# Substitutions in a minibinder against the polymeric immunoglobulin receptor

The target is the polymeric immunoglobulin receptor from Passerellidae, possibly a single domain of it.

Target sequence: VDWWLFPFHFSSPVFGPREVHGVKGGSVTVKCFYPPTPMNKHDRKYWCRQKGSSCLTVVSSTFVAAAYQGRVTLTDHPQENHFLVNISALEMSDAGTFQCGVGINGRGLSFRVTLSVAEGNYNPGAPSNTIFLLFYQY

Starting binder sequence: SLEEKLKKMKQYQKNLMEMQQMMQEMEQKIRRNKENGGGDDVDEDEEQLREMQRFFRQYEQAYRQFLRSL

Here is the predicted structure of the unmutated complex.
């Protein structure tokens, strides 16, 4: 099947990181891209935690779960075709399986993300890949 | 305006570069897991990588269409 002939009819309309690694007390930012369609630019964006067959909303375009108020945000950038989820003051219990997506939780329009949290020292300057990205911006 | 077109061009390029990096990291993860005798997790990750690649191709087409409109 020639997939380039069927945009937006595949099982995952969102593109994000498979694994995200954070440190207790630190923060992570998850970037999830979505197709540049008028519907997706205006539709609900969400970050939910997988619990069995259900995915419980942590944060969405219009909602933040009470247990996460003050340390999770979702910021939509429709002109950039992505949204950002920031999770700060990480706790070990924040580790788990999540989805970032557009529309209704768990309806096959999402990307599964595994978040891990280490107990080690917070190290805000760590990734060497940052240097590579800076050179490619020019 | 020209400034707006230039900003949008740079945003497409940044997005494509970040997507390529995420796919490369996924490919490396899959390779490591295969070397360590990974099972069902490897199959799920390969399916997810195919979805990422499909998304990337469609996004690249959107960028090329934007370039033609300049």
């Amino acid at each position: 099947v020639d997939w380039w002939l069927f945009p937006f009819h595949f099982s995952s309309p969102v593109f994000g990181p498979r694994e995200v690694h954070g440190v207790k007390g630190g923060s992570v930012t998850v970037k999830c891209f979505y197709p540049p369609t008028p519907m997706n630019k205006h539709d609900r964006k969400y970050w939910c935690r997988q619990k069995g067959s259900s995915c419980l909303t942590v944060v969405s375009s219009t909602f933040v779960a009470a247990a996460y108020q003050g340390r999770v945000t979702l910021t939509d950038h429709p002109q950039e075709n992505h949204f950002l989820v920031n999770i700060s003051a990480l706790e070990m219990s924040d580790a788990g399986t999540f989805q970032c997506g557009v529309g209704i939780n768990g309806r096959g329009l999402s990307f599964r993300v595994t978040l891990s949290v280490a107990e080690g020292n917070y190290n805000p300057g760590a990734p060497s890949n940052t240097i590579f990205l800076l050179f490619y911006q020019y | 305006s020209l400034e707006e077109k230039l900003k949008k061009m740079k945003q497409y390029q940044k997005n494509l570069m970040e997507m390529q990096q995420m796919m490369q990291e996924m490919e490396q993860k899959i390779r490591r897991n295969k070397e360590n005798g990974g099972g069902d997790d490897v199959d799920e990750d390969e399916e997810q990588l195919r979805e990422m690649q499909r998304f990337f191709r469609q996004y690249e087409q959107a960028y090329r269409q934007f370039l033609r409109s300049l």

Nothing here was measured experimentally; all structures and effects on binding are computational predictions.

## Round 1: Ala62Ser

Ala62, in the binder's second helix, only grazes target Pro36. The Ala62Ser variant's predicted affinity is maintained, and the starting design remains the incumbent. Serine makes the same marginal contact, while binder Glu44 loses its salt bridge to target Arg112. A small hydroxyl probably has little to offer a nonpolar proline ring.

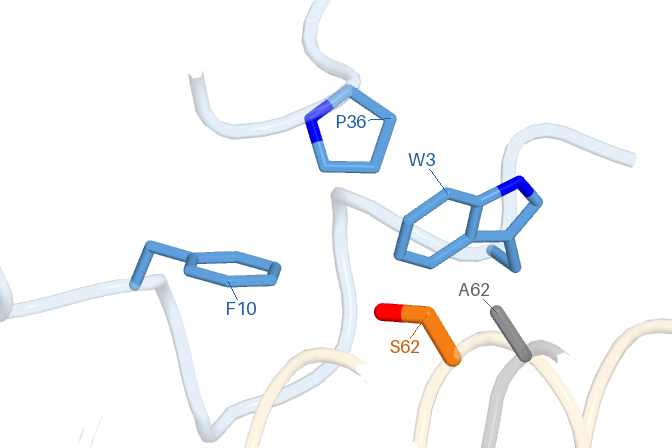
Ala62Ser near target Trp3, Phe10 and Pro36, with the old side chain gray, the new one orange and target residues blue. Here and below, any dashes link polar atoms that lie close in one sampled model; the text follows the consensus of the predictions, so the two can differ.

## Round 2: Met17Ile+Phe55Tyr

Met17, in the first helix, has no persistent target contact, whereas Phe55, in the second, lies against target Pro13, Val14, Phe15, Phe33, Tyr34 and Pro35. According to the structural model, the pair greatly decreases binding, and it is discarded. No reliable pose emerges. An added hydroxyl may fit poorly in the largely nonpolar site around position 55, although a contribution from Ile17 cannot be excluded.

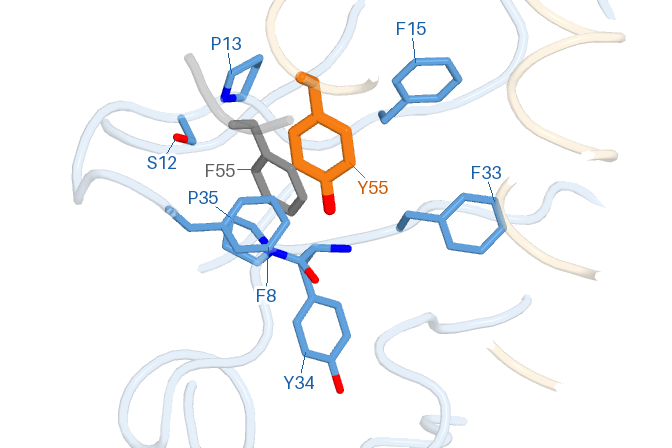
Phe55Tyr among target Pro13, Phe15, Phe33, Tyr34 and Pro35.

## Round 3: Glu18Pro+Tyr59Ile

Binder Glu18, in the first helix, forms a salt bridge with target Lys31 and touches Phe33. Tyr59, in the second, contacts target Pro36 and hydrogen-bonds to Asn81. In terms of predicted binding, these substitutions make the binder far inferior to the incumbent. Its placement becomes uncertain. Proline tends to disrupt helices and isoleucine has no side-chain hydrogen-bonding group, so either could be responsible.

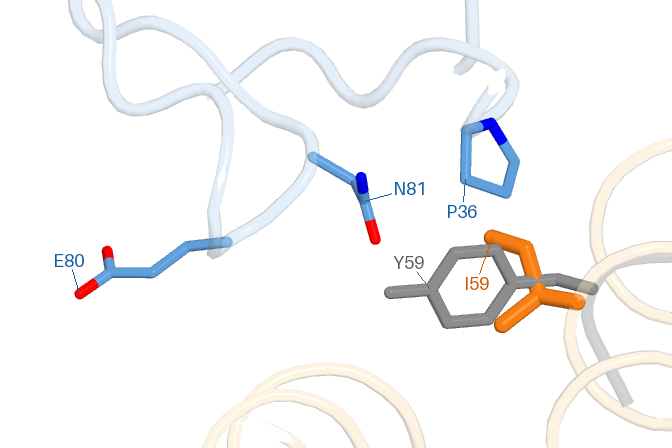
Tyr59Ile, superimposed on the earlier design's pose, near target Pro36, Glu80 and Asn81.

## Round 4: Gln11Tyr+Met22Phe

Both positions lie in the first helix, where Gln11 rests on target Glu80 and Met22 on target Phe15, Gly16 and Phe33. The variant's computed affinity decreases sharply, and the incumbent stays. The model cannot dock it with confidence. A rigid ring may crowd a space that flexible methionine fills comfortably, but the effects of the two new aromatics cannot be separated.

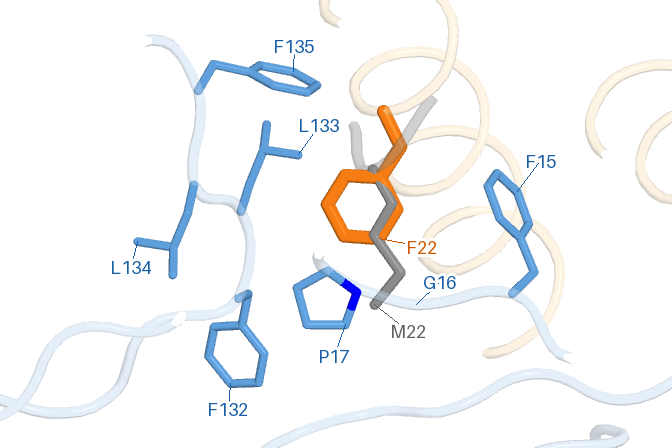
Met22Phe with target Phe15, Gly16, Pro17 and the segment from Phe132 to Phe135.

## Round 5: Gln48Glu

Gln48, in the second helix, lies on target Phe111 and hydrogen-bonds to Arg18 and the backbone of Arg112. According to the structural model, Gln48Glu strongly decreases binding, so glutamine is retained. The variant has no dependable pose. A carboxylate might seem suited to nearby arginines, but it cannot donate a hydrogen bond as the amide can, and it may be costly to bury against Phe111.

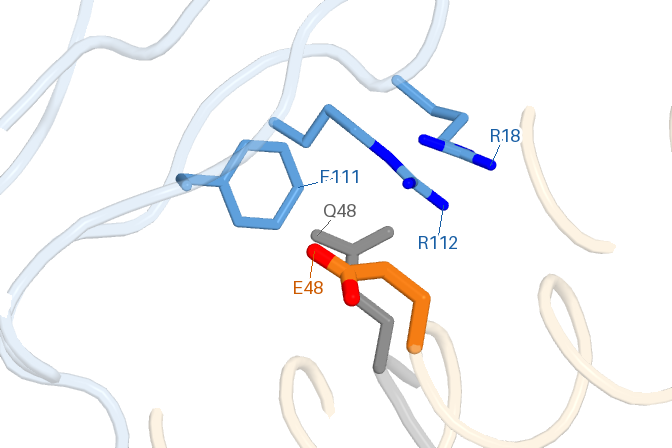
Gln48Glu beside target Arg18, Phe111 and Arg112.

## Round 6: Ala62Leu

This round returns to binder Ala62 and its glancing contact with target Pro36. In terms of predicted binding, Ala62Leu makes the binder far superior, and the variant becomes the incumbent. Leucine packs firmly against Pro36. Its longer, nonpolar side chain probably spans a gap that alanine and serine leave open, while remaining well suited to a helix.

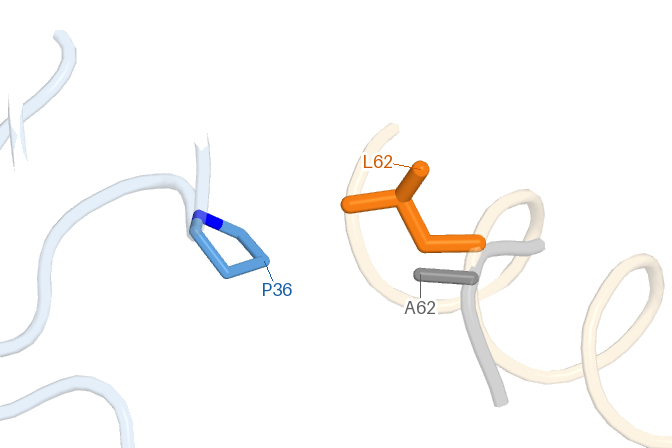
Ala62Leu beside target Pro36.

## Round 7: Met19Glu+Tyr59Asn

Binder Met19, in the first helix, sits against target Phe15 and Phe33, and binder Tyr59 both touches and hydrogen-bonds to target Asn81. The variant's predicted affinity falls steeply, and neither substitution is kept. No convincing complex is obtained. Glutamate would put a charge against aromatic rings, and asparagine may be too short to replace tyrosine; their individual effects are unknown.

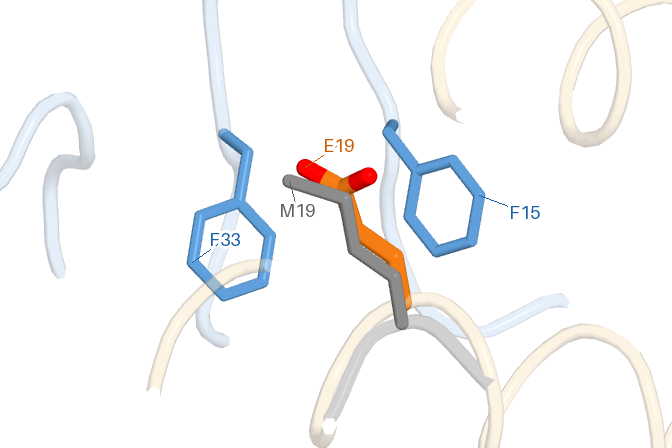
Met19Glu, overlaid on the earlier design's pose, beside target Phe15 and Phe33.

## Round 8: Asp45Trp+Tyr59Thr

In the second helix, Asp45 forms a salt bridge with target Arg18, while Tyr59 engages target Asn81. According to the structural model, the combination greatly decreases binding and is dropped. The binder's position is unresolved. Tryptophan removes a complementary charge and threonine lacks tyrosine's reach. Every replacement of Tyr59 has fared badly, though always alongside another substitution.

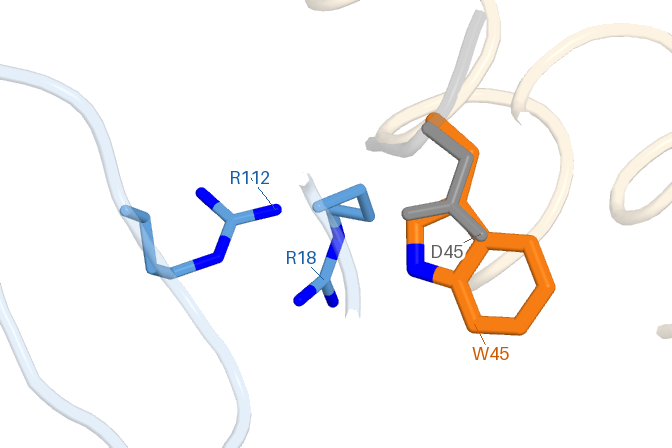
Asp45Trp, placed on the earlier design's pose, near target Arg18 and Arg112.

## Round 9: Asn15Leu

Asn15, in the first helix, contacts target Phe33 and hydrogen-bonds to the backbone of Glu80. In terms of binding, Asn15Leu presumably makes the binder much inferior to the incumbent, which stands. The prediction yields no trustworthy pose. Leucine could in principle suit Phe33, but it cannot supply the hydrogen bond, which may help to position this helix.

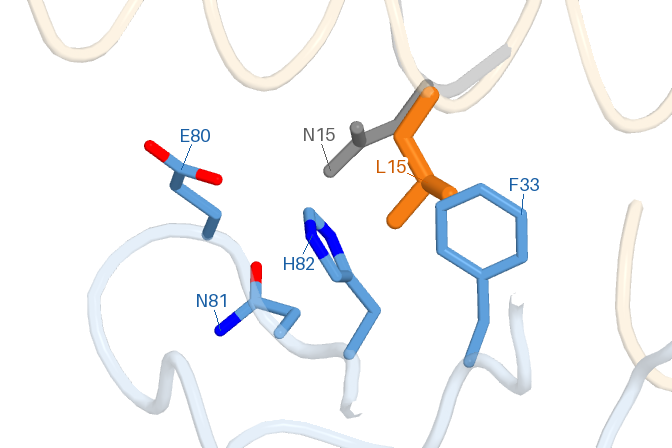
Asn15Leu, superimposed on the earlier design's pose, near target Phe33, Glu80, Asn81 and His82.

## Round 10: Lys29Ile+Met52Gln

Lys29, late in the first helix, forms a salt bridge with target Glu19 but also lies near the like-charged target Arg18. Met52, in the second helix, contacts target Phe15 and Phe111. The variant's predicted affinity increases greatly, and it becomes the incumbent.

Ile29 packs against target Arg18 and Glu19. Gln52 keeps methionine's contacts and adds a hydrogen bond to the backbone of target Gly16. Binder Asp45, Gln48 and Glu51 also gain packing against target Arg18, Arg112 and Pro13, respectively. Relief of charge repulsion and the new hydrogen bond are both plausible causes, which this round alone cannot distinguish.

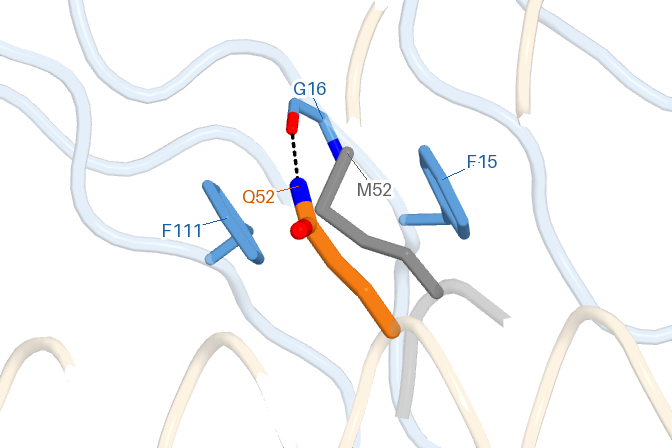
Met52Gln beside target Phe15, Gly16 and Phe111.

## Round 11: Glu25Gln

Glu25, in the first helix, makes no lasting contact with the target. According to the structural model, Glu25Gln leaves binding essentially unaffected, and it is not adopted. Glutamine touches target Glu19 and hydrogen-bonds to the backbone of Arg18 and Glu19, while binder Leu62 loses a contact it has in the incumbent with target Phe10. The new bonds may do little more than replace bonds to water.

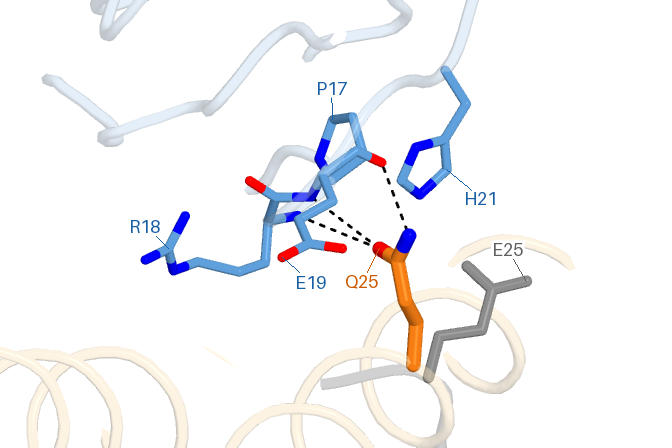
Glu25Gln near target Pro17, Arg18, Glu19 and His21.

## Round 12: Gln11Ile

Binder Gln11 leans on target Glu80. In terms of predicted binding, Gln11Ile leaves the binder on par with the incumbent, which is retained. Isoleucine makes the same contact, suggesting that the amide is dispensable here. That tolerance need not extend to the bulkier tyrosine tried with Met22Phe.

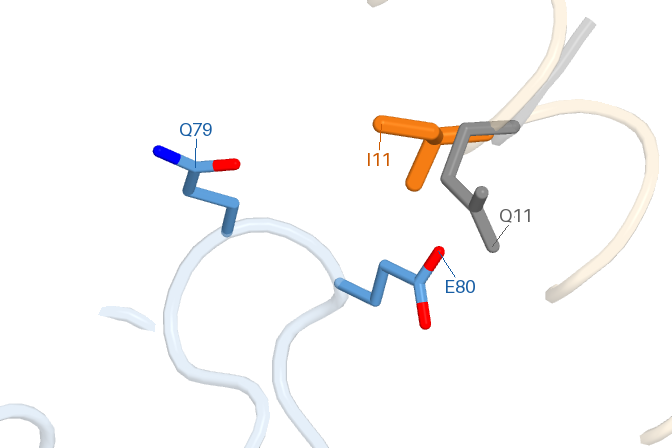
Gln11Ile next to target Gln79 and Glu80.

## Round 13: Met26Ser

Met26, in the first helix, packs against target Arg18. The Met26Ser variant's computed affinity is about the same, so the incumbent is unchanged. Serine scarcely reaches the arginine, and binder Gln58 gains a hydrogen bond to the backbone of target Ser11. Either the methionine contact contributes little or the distant gain offsets its loss.

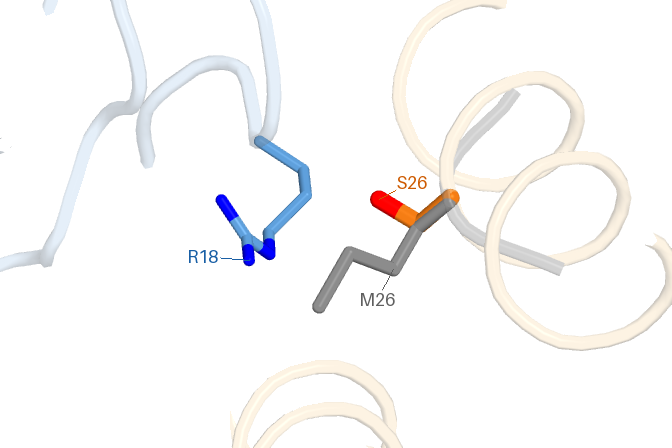
Met26Ser beside target Arg18.

## Round 14: Gln48His+Phe55Tyr

In the incumbent, Gln48 contacts target Phe111 and Arg112 and hydrogen-bonds to the latter's backbone. Phe55 lies among target Phe10, Ser12, Phe15, Phe33, Tyr34 and Pro35, with a backbone hydrogen bond to Ser12. According to the structural model, the pair sharply decreases binding and is not kept.

The pose shifts. His48 retains only Phe111. Tyr55 hydrogen-bonds to the backbone of target Tyr34 and keeps Phe33 and Pro35, but leaves Phe10, Ser12 and Phe15; binder Leu62 also loses Phe10. The hydroxyl may draw the ring out of place, although histidine, like glutamate before it, may simply be a poor stand-in for Gln48.

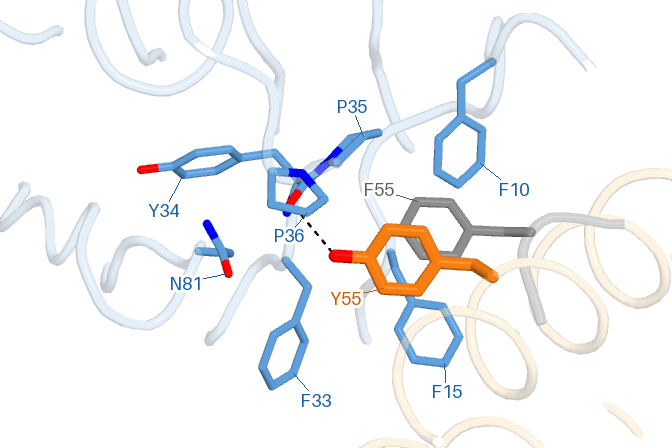
Phe55Tyr among target Phe10, Phe15, Phe33, Tyr34 and Pro35.

## Round 15: Gln52Tyr

Binder Gln52 packs against target Phe15 and Phe111 and hydrogen-bonds to the Gly16 backbone. In terms of binding, Gln52Tyr presumably makes the binder far inferior to the incumbent, and it is set aside.

Tyrosine preserves these interactions, but its surroundings change. Binder Gln48, Glu51 and Phe55 lose packing against target Arg112, Pro13 and Phe10, respectively, while binder Glu18 gains target Phe33 and Glu51 gains target Leu109. The ring may be too bulky to let neighboring residues settle as they do around glutamine or methionine.

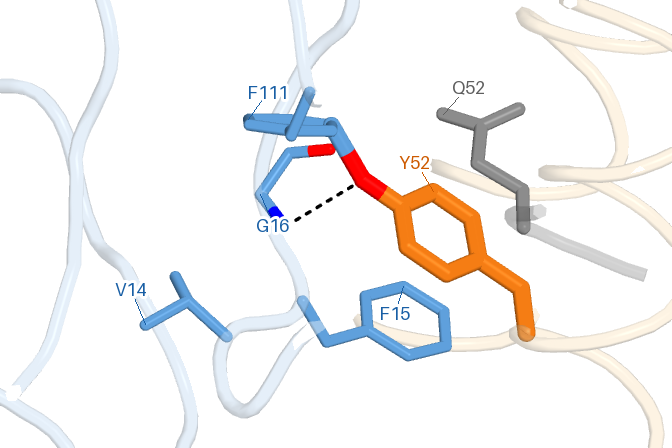
Gln52Tyr beside target Val14, Phe15, Gly16 and Phe111.

## Round 16: Gln52Met

This substitution restores the starting residue in place of binder Gln52, which contacts target Phe15, Gly16 and Phe111. The variant's predicted affinity is maintained, and the incumbent keeps glutamine. Methionine touches both phenylalanines without the hydrogen bond to Gly16, and binder Gln48 loses its packing against target Arg112. Because this variant isolates Lys29Ile, that substitution appears to account for most of the gain in round 10.

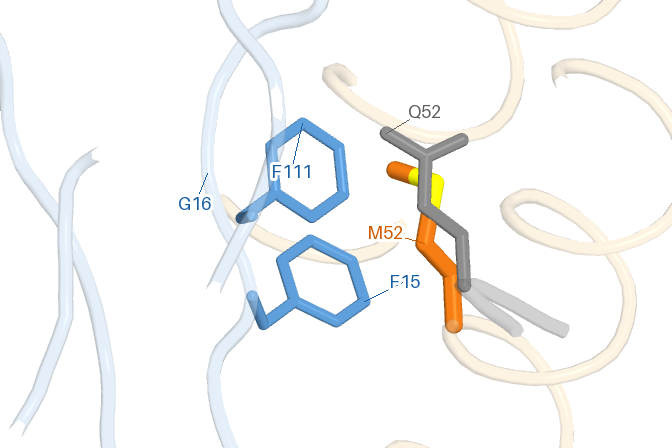
Gln52Met beside target Phe15, Gly16 and Phe111.

## Round 17: Glu18Tyr+Phe55Val

Binder Glu18 pairs with target Lys31, and binder Phe55 fills the aromatic-rich site that includes target Phe10, Phe15 and Phe33. According to the structural model, these substitutions greatly decrease binding, and the incumbent stays.

The binder moves. Tyr18 lies against target Lys31 and Phe33 without a salt bridge, and Val55 reaches only Pro13 and Phe15. Binder Asn15 loses its hydrogen bond to target Glu80, and binder Gln58 loses target Phe10 and Ser12. An underfilled site and a missing charge pair may both contribute.

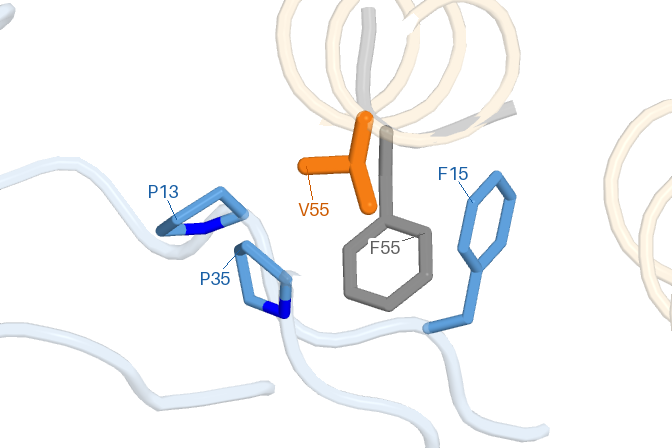
Phe55Val near target Pro13, Phe15 and Pro35, with the old binder superimposed on the new pose.

## Round 18: Glu18Phe+Gln61Ile

Binder Glu18 supplies the salt bridge to target Lys31, whereas Gln61, in the second helix, has no stable target contact. In terms of predicted binding, the pair makes the binder much inferior to the incumbent and is discarded. No pose is assigned with confidence. Loss of the salt bridge is the likelier cause and would fit the proline and tyrosine variants, although Glu18 is never changed alone.

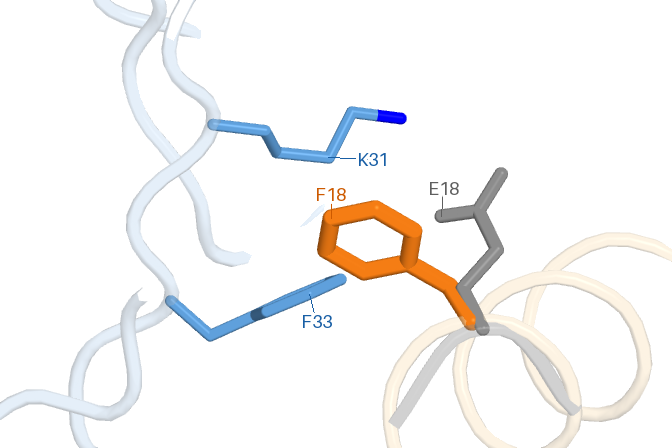
Glu18Phe, overlaid on the earlier design's pose, beside target Lys31 and Phe33.

## Round 19: Ile29Leu

Binder Ile29 rests against target Arg18 and Glu19. The Ile29Leu variant's computed affinity decreases sharply, so isoleucine stays. Leucine touches the same residues, and binder Leu62 loses target Phe10, as it did without penalty in round 11. The contacts therefore do not explain the result. Isoleucine's particular shape may matter, since removing lysine's charge does not appear sufficient.

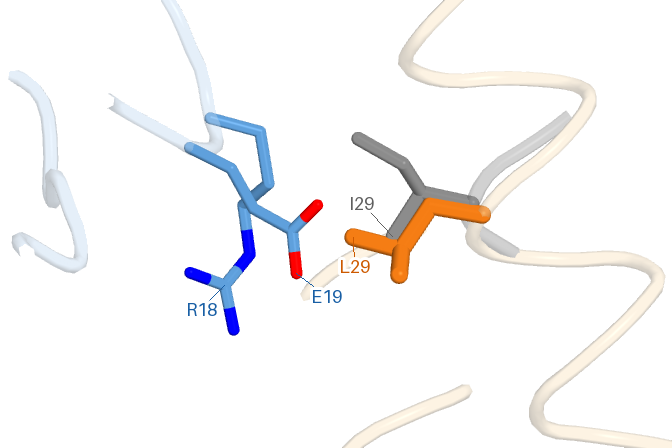
Ile29Leu beside target Arg18 and Glu19.

## Final design: Lys29Ile+Met52Gln+Ala62Leu

The best design is the incumbent from round 10. It is predicted to bind far better than the starting design, with a confidently modelled interface.

Final binder sequence: SLEEKLKKMKQYQKNLMEMQQMMQEMEQIIRRNKENGGGDDVDEDEEQLREQQRFFRQYEQLYRQFLRSL

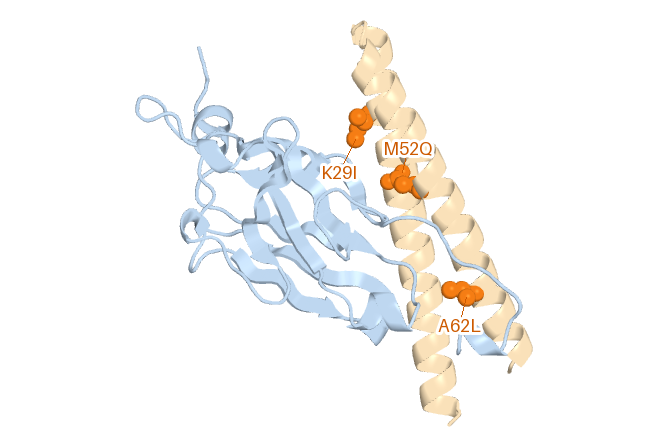
The final complex, with the target pale blue, the binder pale orange and side chains that differ from the start shown as orange spheres.

## What the predictions favor against this target

The predictions favor nonpolar packing over target Phe15 and Phe33, supplied by binder Met19, Met22, Met23 and Phe55. The clearest gains come at the margins: leucine at binder position 62, which in the final model reaches target Trp3, Phe10 and Pro36, and isoleucine, rather than lysine or leucine, at position 29 against target Arg18 and Glu19. Position 52 suits a slender, flexible side chain such as glutamine or methionine.

Among the binder's polar residues, the amides of Asn15 and Gln48, which bond to the target backbone at Glu80 and Arg112, have the most direct support. Binder Glu18, Asp45 and Tyr59, facing target Lys31, Arg18 and Asn81, also appear worth keeping, although their evidence, like that for Met19, Met22 and Phe55, comes only from paired substitutions. Binder positions 11, 25 and 26 tolerate isoleucine, glutamine and serine, respectively, without predicted benefit.

The models disfavor leucine at binder position 15, glutamate at 48 and tyrosine at 52. More tentatively, they argue against charge beside the target's aromatic patch, a bulky ring at 22, and tyrosine or valine at 55. An added hydrogen bond does not by itself improve predicted binding.